# Mutating a minibinder against a pyridoxamine 5'-phosphate oxidase family protein

The target is a pyridoxamine 5'-phosphate oxidase family protein from Bacillaceae.

Target sequence: MATKSLSSLNETQFRLLQKECYVIVNTVDPVEHTPYVNAISWVYAPDVETIVFAVDSRSKAVANIESNENISITLIEDETTSVINGKAQIVQERMDSVPIKLSMIKVQISEIRDAMFYGAKISQPPQYEKTYDAQAAARLDKQVMNALKKN

Starting binder sequence: MKITKTDQEIIKVGAEMAIRNGALDDLDLFINGKRFDVDLDVDEGLSIKDQANEVVEQVLKRNQ

A model of the two together, with the target as the first chain:
Amino acid sequence: MATKSLSSLNETQFRLLQKECYVIVNTVDPVEHTPYVNAISWVYAPDVETIVFAVDSRSKAVANIESNENISITLIEDETTSVINGKAQIVQERMDSVPIKLSMIKVQISEIRDAMFYGAKISQPPQYEKTYDAQAAARLDKQVMNALKKN
Amino acid sequence: MKITKTDQEIIKVGAEMAIRNGALDDLDLFINGKRFDVDLDVDEGLSIKDQANEVVEQVLKRNQ
């Protein structure tokens, strides 16, 4: 059934979200009612209907989620751009066992939409690199991803 | 307790995040099983990088 991705990640998306992954998160400013956009990487899908991610507890994104649970996550994949809409909940205000102040956000997926513009496909999904000490980055990323996976 | 070089780099990341969100008073570090919630006096006229370095220095000093 074509609408099965209504609330479920497909196999490719689920596999991609088993590792740290570049995604764009949109939350709604409660005063301006405008989109607030962040790129993040500490994201994980524990099952095909759920995404969890870590974000700075002090970020406006967290405050926005407290006022408006509606969230979208944009995943730029091979060949297409996918938008994952859902309901966000702060499940840990201060994530346990991580060295910096991060909140864990749980998203119940409500809809997944193909948002690719007509006549094109993504030929090379985005790549990124850490810009600080490589050993520190590897340790922090591991600590955060482990914390996301243990819930 | 020892705060390693790797720990110091992670503290810098946390500091930069807090500075970017205007919340250095809410640093809330958790290093080697211990919480550091320090009231820091950082020169906000410095670059974010230099402010983060000052945070590390003050954390090291207060950990003694």

All structures and outcomes here are computed predictions, and none has been measured in an experiment.

## Step 1

What is the verdict on F30M in the starting binder?

Neutral: predicted binding is about the same, so the starting design remains the baseline. On the binder's first strand, Phe30 rests against target Ser97 and Pro99 and forms a backbone-to-backbone hydrogen bond with Pro99. Methionine gives up the packing but keeps the bond, which suggests that the aromatic ring adds little.

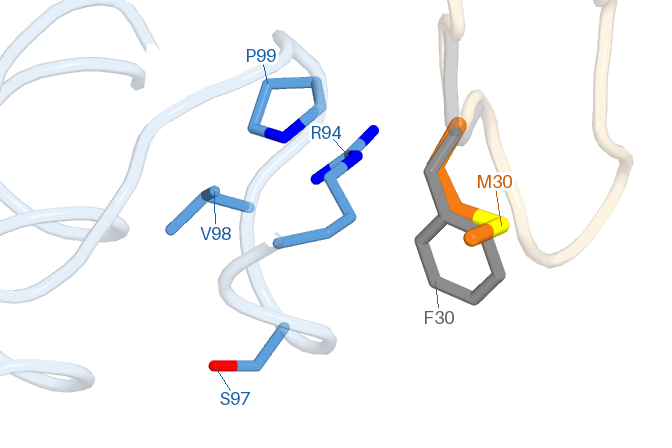
F30M near target Ser97 and Pro99, with the old side chain in gray, the new one in orange and target residues in blue. In every panel, a dashed line is a polar contact in that particular model; some don't hold up in repeat predictions, and the text doesn't count them.

## Step 2

Weaker or stronger: the binder with A18R?

Stronger, by prediction, and it becomes the baseline. Ala18, on the binder's first helix, touches only target Arg58. Arginine keeps that contact, forms a salt bridge with target Asp56 and hydrogen-bonds to the backbone of target Lys101. In the nearby binder loop, Asp25 and Asp26 gain salt bridges to Arg58, while Ala23 and Asp26 lose other contacts with it. The new charge pairs probably outweigh the cost of bringing two arginines close together.

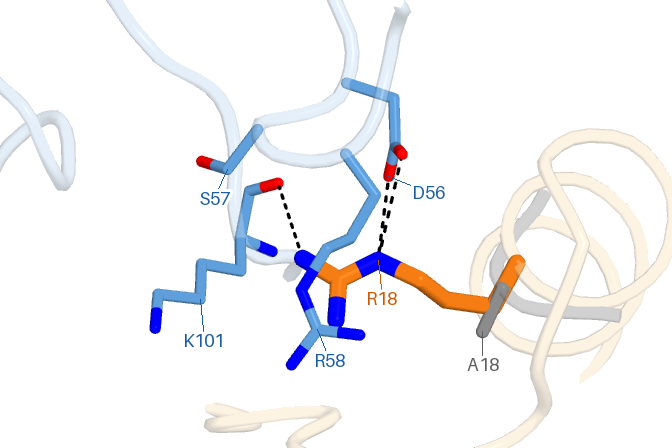
A18R with target Asp56, Ser57, Arg58 and Lys101.

## Step 3

Should T6Y+D28E+I31F bind worse than the baseline?

Yes, it is expected to bind far worse, and is dropped. On the binder's first helix, Tyr6 hydrogen-bonds to target Gln143 where threonine reached Gln135. Binder Asp7 loses its salt bridge to target Arg139, and binder Ile10 loses contact with target Ala136 and Arg139, perhaps displaced by the bulky ring. On the binder's strand, Glu28 pairs with target Lys101 instead of Arg94, and Phe31 finds no lasting contact. No single mutation can be blamed.

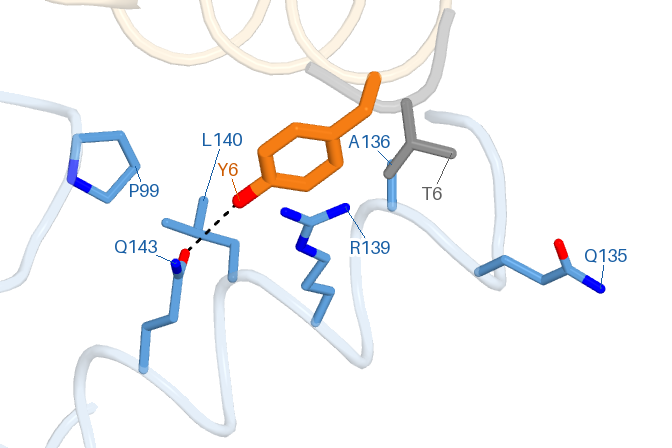
T6Y with target Gln135, Ala136, Arg139 and Gln143.

## Step 4

Is T6E+D28S+I31L a good or a bad idea for binding?

A bad idea: predicted binding drops sharply, and the baseline stays. Binder Glu6 gains a salt bridge to target Arg139, but the short, uncharged Ser28 loses the one to target Arg94. Binder Leu31, like isoleucine, only grazes target Pro99. As in step 3, binder Ile10 also parts from target Ala136 and Arg139, so that packing, the Arg94 bridge or both may matter.

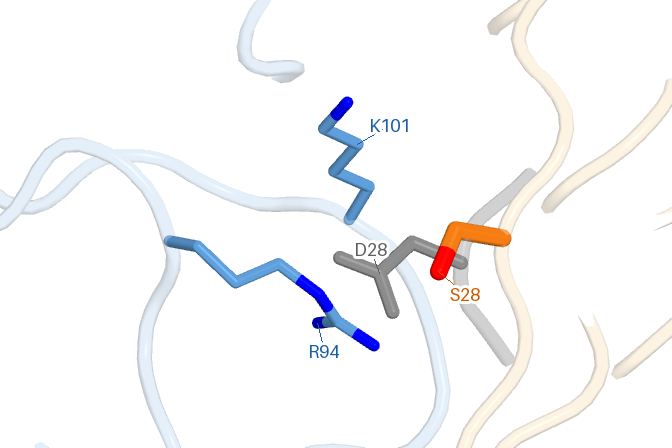
D28S with target Arg94 and Lys101.

## Step 5

Does T6V+L29F+F30I bind less or more avidly than the baseline?

More avidly, as modelled, and all three mutations carry forward. Binder Val6 is shaped like threonine and still lies against target Gln135, Ala136 and Arg139, though without the hydrogen bond. Binder Phe29 settles on target Ile100, which leucine only brushed. Binder Ile30 keeps the backbone bond to target Pro99 and adds contact with target Arg94 and Asp96.

Binder Asp28 loses its packing and backbone bond with Arg94, but keeps that salt bridge and adds another to target Lys101. Better nonpolar packing is a plausible source of the gain, although each mutation's share is unknown.

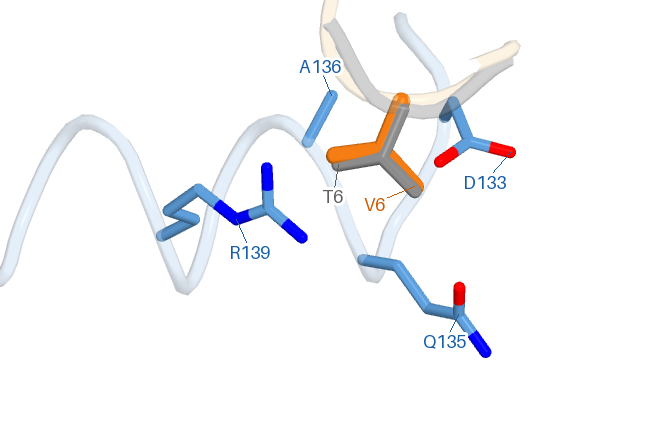
T6V with target Gln135, Ala136 and Arg139.

## Step 6

Should I10L+D26L+I30Q be avoided?

Yes, predicted binding falls steeply, and the variant is discarded. It cannot be placed reliably on the target, so only the old contacts offer clues. Binder Ile10 nestles among target Pro99, Ala136, Arg139 and Leu140, where leucine's different branching may fit poorly. Binder Leu26 cannot reproduce aspartate's salt bridges to target Arg58 and Lys101, and Gln30 makes a nonpolar position on the binder's strand polar.

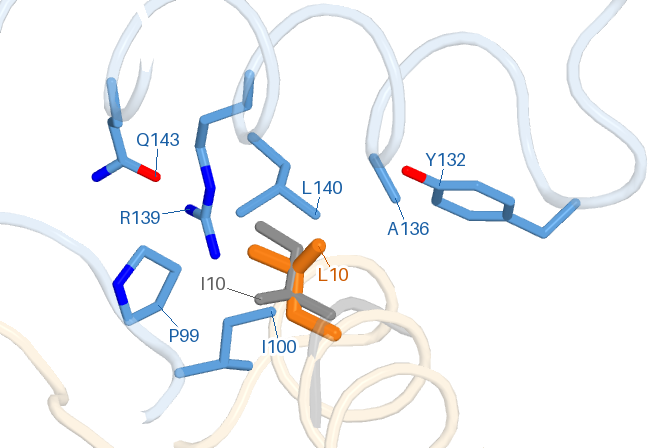
I10L with target Pro99, Ala136, Arg139 and Leu140.

## Step 7

What is the verdict on Q51N?

Neutral: computed binding is essentially unchanged, and the baseline stays. Position 51 lies on the binder's second helix, where neither amide side chain keeps contact with the target. Binder Met17 loses its packing against target Ile100 at no apparent cost.

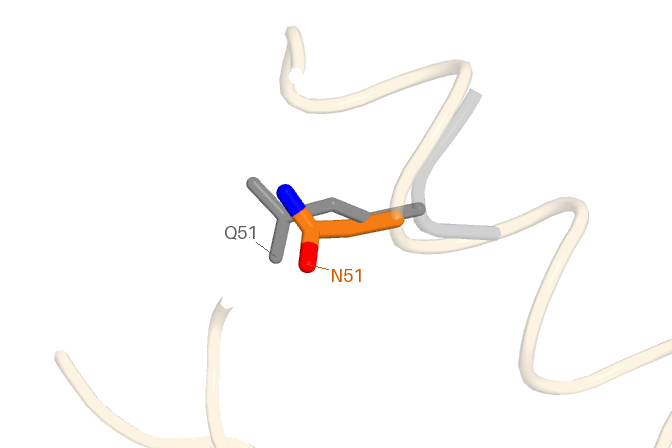
Q51N, with no target residue near enough to be drawn.

## Step 8

Weaker or stronger: the binder with L27M?

Neither, in the prediction, so Leu27 stays. This residue on the binder's first strand only skims target Lys101, and methionine has no steady partner. Contacts shift around binder Arg18, Asn21 and Asp26, including loss of the Asn21 hydrogen bond to target Asp56, but these changes seem to be minor or to cancel.

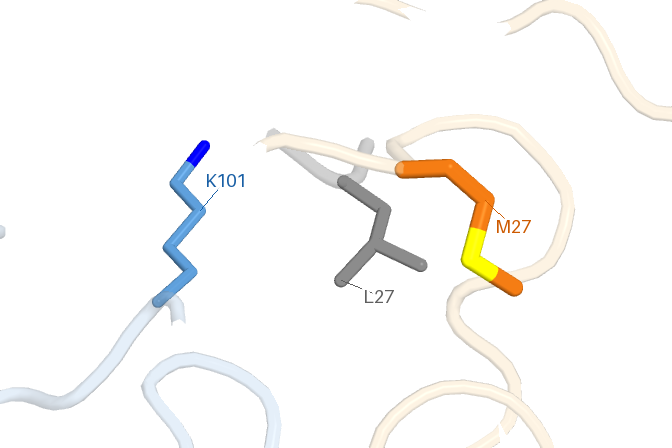
L27M beside target Lys101.

## Step 9

Should I10M+V13S+F29Y bind worse than the baseline?

Yes, much worse by prediction, and it is set aside without a dependable bound structure. All three mutations alter nonpolar contacts. Flexible methionine replaces the binder's well-surrounded Ile10, polar serine replaces Val13 against target Tyr132, and tyrosine adds a hydroxyl where binder Phe29 meets target Ile100. Any of these could spoil the fit.

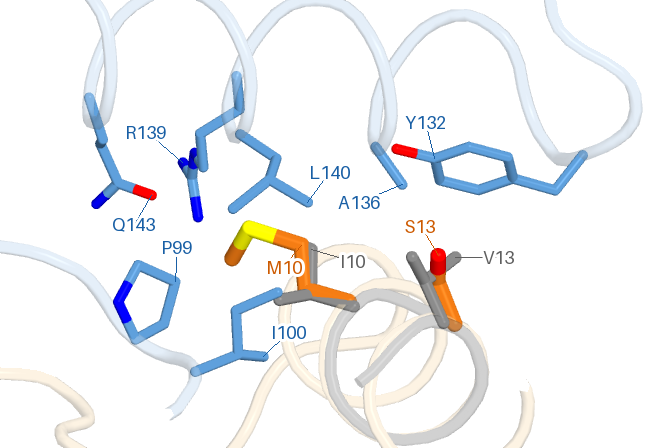
I10M+V13S with target Pro99, Ile100, Tyr132 and Leu140.

## Step 10

Is L24G a good or a bad idea for binding?

Neither, really: modelled binding holds steady, and the mutation is not kept. This binder loop position has no persistent target contact as leucine or glycine, which probably explains why the side chain is dispensable. Nearby, binder Ala23 gains contact with target Arg58, while binder Asn21 loses touch with target Ser59.

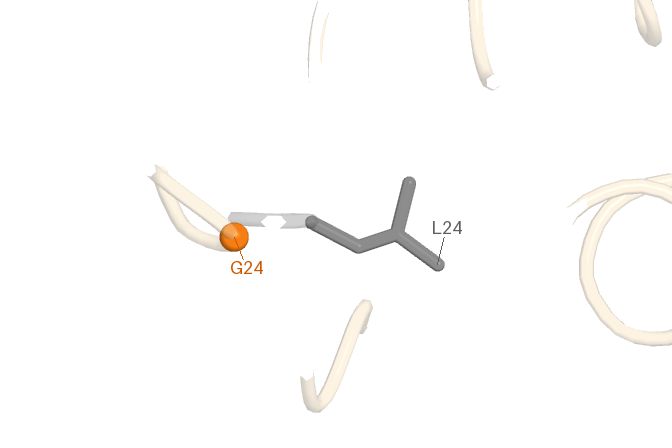
L24G, with no target residue close enough to show.

## Step 11

Does E9I+R18Q+N21L bind less or more avidly than the baseline?

Far less avidly, according to the prediction, so the baseline stands. The variant's position on the target is uncertain. In the baseline, binder Arg18 and Asn21 both engage target Asp56, through a salt bridge and a hydrogen bond. Glutamine lacks the charge and leucine the polar group, which may leave Asp56 unsatisfied. Replacing binder Glu9, which lies against target Asp133 and Ala136, could also contribute.

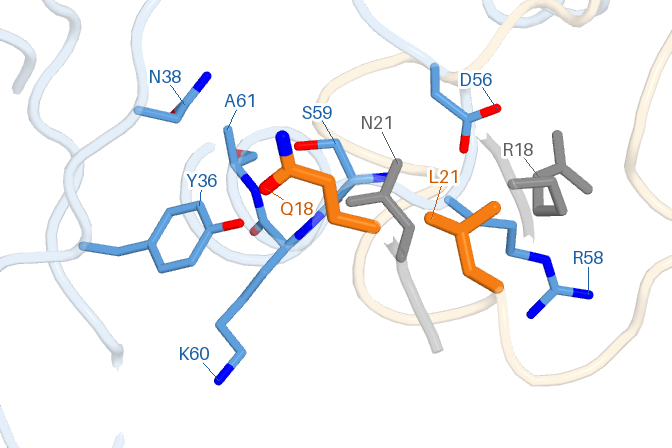
R18Q+N21L, laid onto the earlier design's pose, with target Asp56, Arg58 and Ser59.

## Step 12

Should I30L+V42I+D50E be avoided?

No, it boosts predicted binding and becomes the baseline. Binder Leu30 rests on target Ser97 rather than Arg94 and Asp96, and preserves the backbone bond to target Pro99. Binder Val13 gains contact with target Leu140, while binder Met17 leaves target Ile100. Binder positions 42, in a loop, and 50, on the second helix, have no steady target contact before or after. Leu30 is thus the likeliest contributor, but this step does not isolate it.

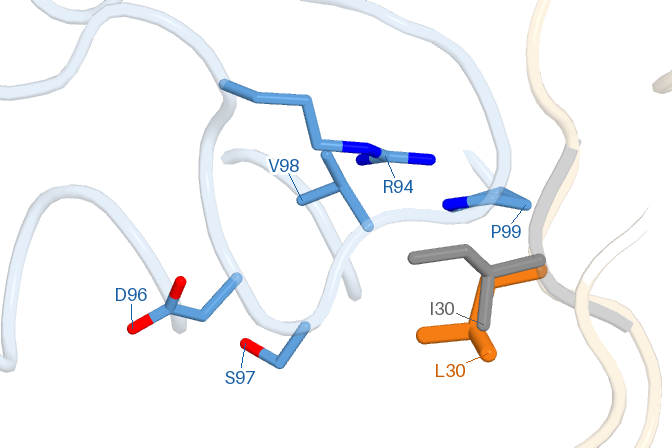
I30L with target Arg94, Asp96, Ser97 and Pro99.

## Step 13

What is the verdict on E9H+I10A+R18D?

Unfavourable, with much weaker predicted binding and no trustworthy placement, so nothing carries forward. Binder Asp18 would face target Asp56 with a like charge, and binder Ala10 is probably too small to fill isoleucine's place between target Pro99 and Leu140. Binder His9 also changes the side chain next to target Asp133. These effects cannot be separated.

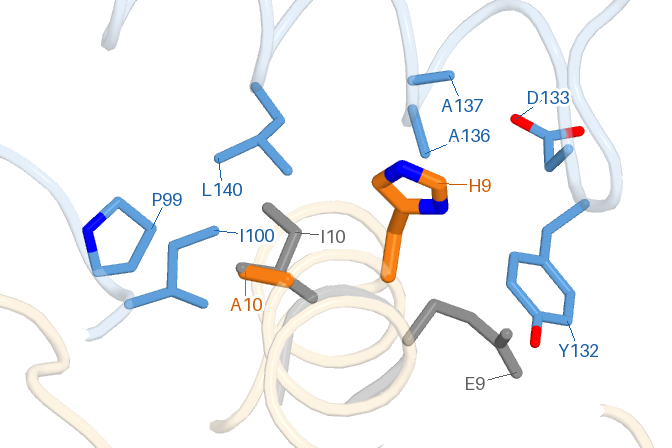
E9H+I10A with target Pro99, Asp133, Ala136 and Leu140.

## Step 14

Weaker or stronger: the binder with M17S+R18N+D26L?

Far weaker, as computed, and the baseline is retained. The new contacts are unresolved, but serine is probably too short to replace binder Met17 against target Trp42 and Asp56. Binder Asn18 and Leu26 lack the charges that paired with target Asp56, Arg58 and Lys101, so much of the salt-bridge network is presumably lost.

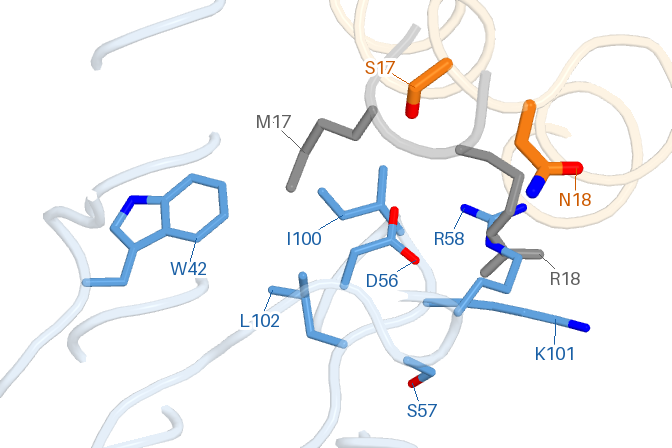
M17S+R18N with target Trp42, Asp56, Arg58 and Lys101.

## Step 15

Should D25N+D26E+R35D bind worse than the baseline?

Yes, it is predicted to bind far worse, with no clear docking position, and is rejected. Binder Asn25 lacks the charge that paired with target Arg58. Binder Glu26 keeps its charge, but may be too long to bridge target Arg58 and Lys101. On the binder's second strand, Asp35 removes a positive charge near target Arg94, which looks helpful in principle, yet any benefit is overwhelmed.

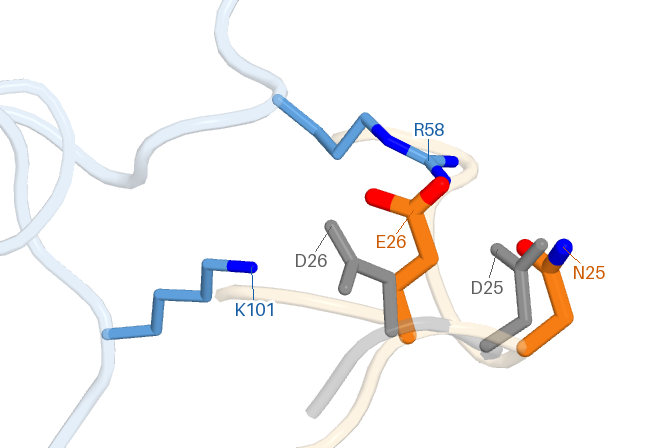
D25N+D26E, laid onto the earlier design's pose, with target Arg58 and Lys101.

## Step 16

Is R18A a good or a bad idea for binding?

A bad idea: predicted binding drops, so binder Arg18 stays. Alanine still touches target Arg58, but loses the salt bridge to target Asp56 and the hydrogen bond to target Ser57. Binder Asp25 and Asp26 also lose their bridges to Arg58. This mirrors step 2 and suggests that arginine both engages the target and helps arrange the binder's acidic loop.

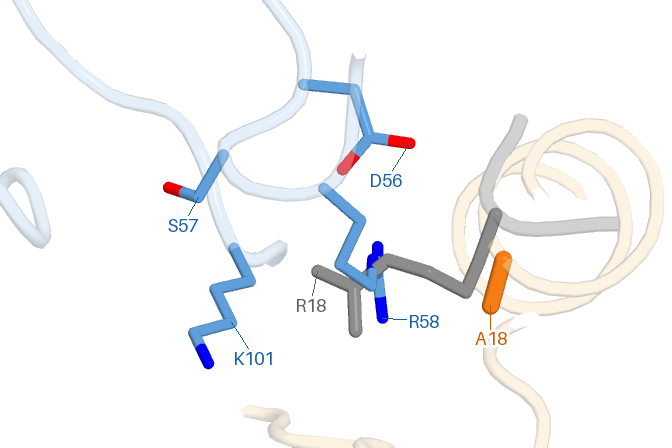
R18A with target Asp56, Ser57 and Arg58.

## Step 17

Does L30F bind less or more avidly than the baseline?

Less avidly, in the model, so leucine is kept. Binder Phe30 retains the backbone bond to target Pro99 but leans on target Arg94 instead of Ser97. Losing Ser97 cost nothing in step 1, so that contact alone does not explain the result. A smaller, branched side chain may simply suit this target loop better.

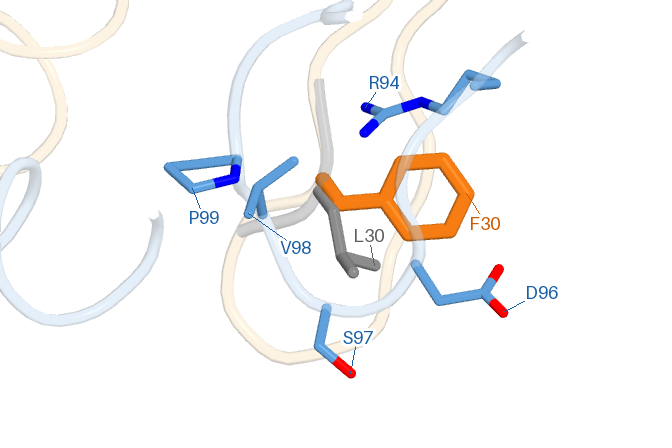
L30F with target Arg94, Ser97 and Pro99.

## What this target wants from a binder

The best design comes from step 12. It differs from the start by T6V+A18R+L29F+F30L+V42I+D50E and is predicted to bind far better, with a confidently modelled interface.

Final binder sequence: MKITKVDQEIIKVGAEMRIRNGALDDLDFLINGKRFDVDLDIDEGLSIKEQANEVVEQVLKRNQ

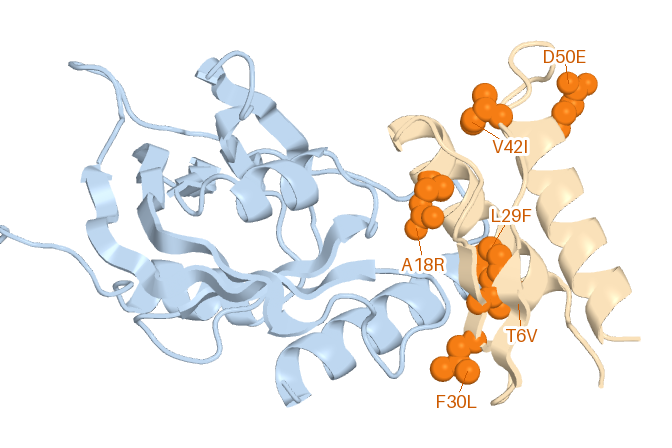
The final complex, with the target in pale blue, the binder in pale orange and side chains that differ from the start as orange spheres.

The predictions most clearly favour arginine at binder position 18, opposite target Asp56, and leucine over phenylalanine at position 30, where the backbone bonds to target Pro99. Single mutations support both choices.

The other preferences rest on combined mutations and are less certain. On the binder, they are nonpolar Val6, Ile10 and Val13 against the target stretch from Tyr132 to Leu140, Met17 against target Trp42, and Phe29 against target Ile100. The predictions also favour binder aspartates at 25, 26 and 28, facing target Arg58, Lys101 and Arg94.

They disfavour combinations that strip or reposition those charges, replace binder Ile10, or make the nonpolar contacts polar. The mutations tried at binder positions 24, 27 and 51, which have little or no target contact, leave predicted binding about the same.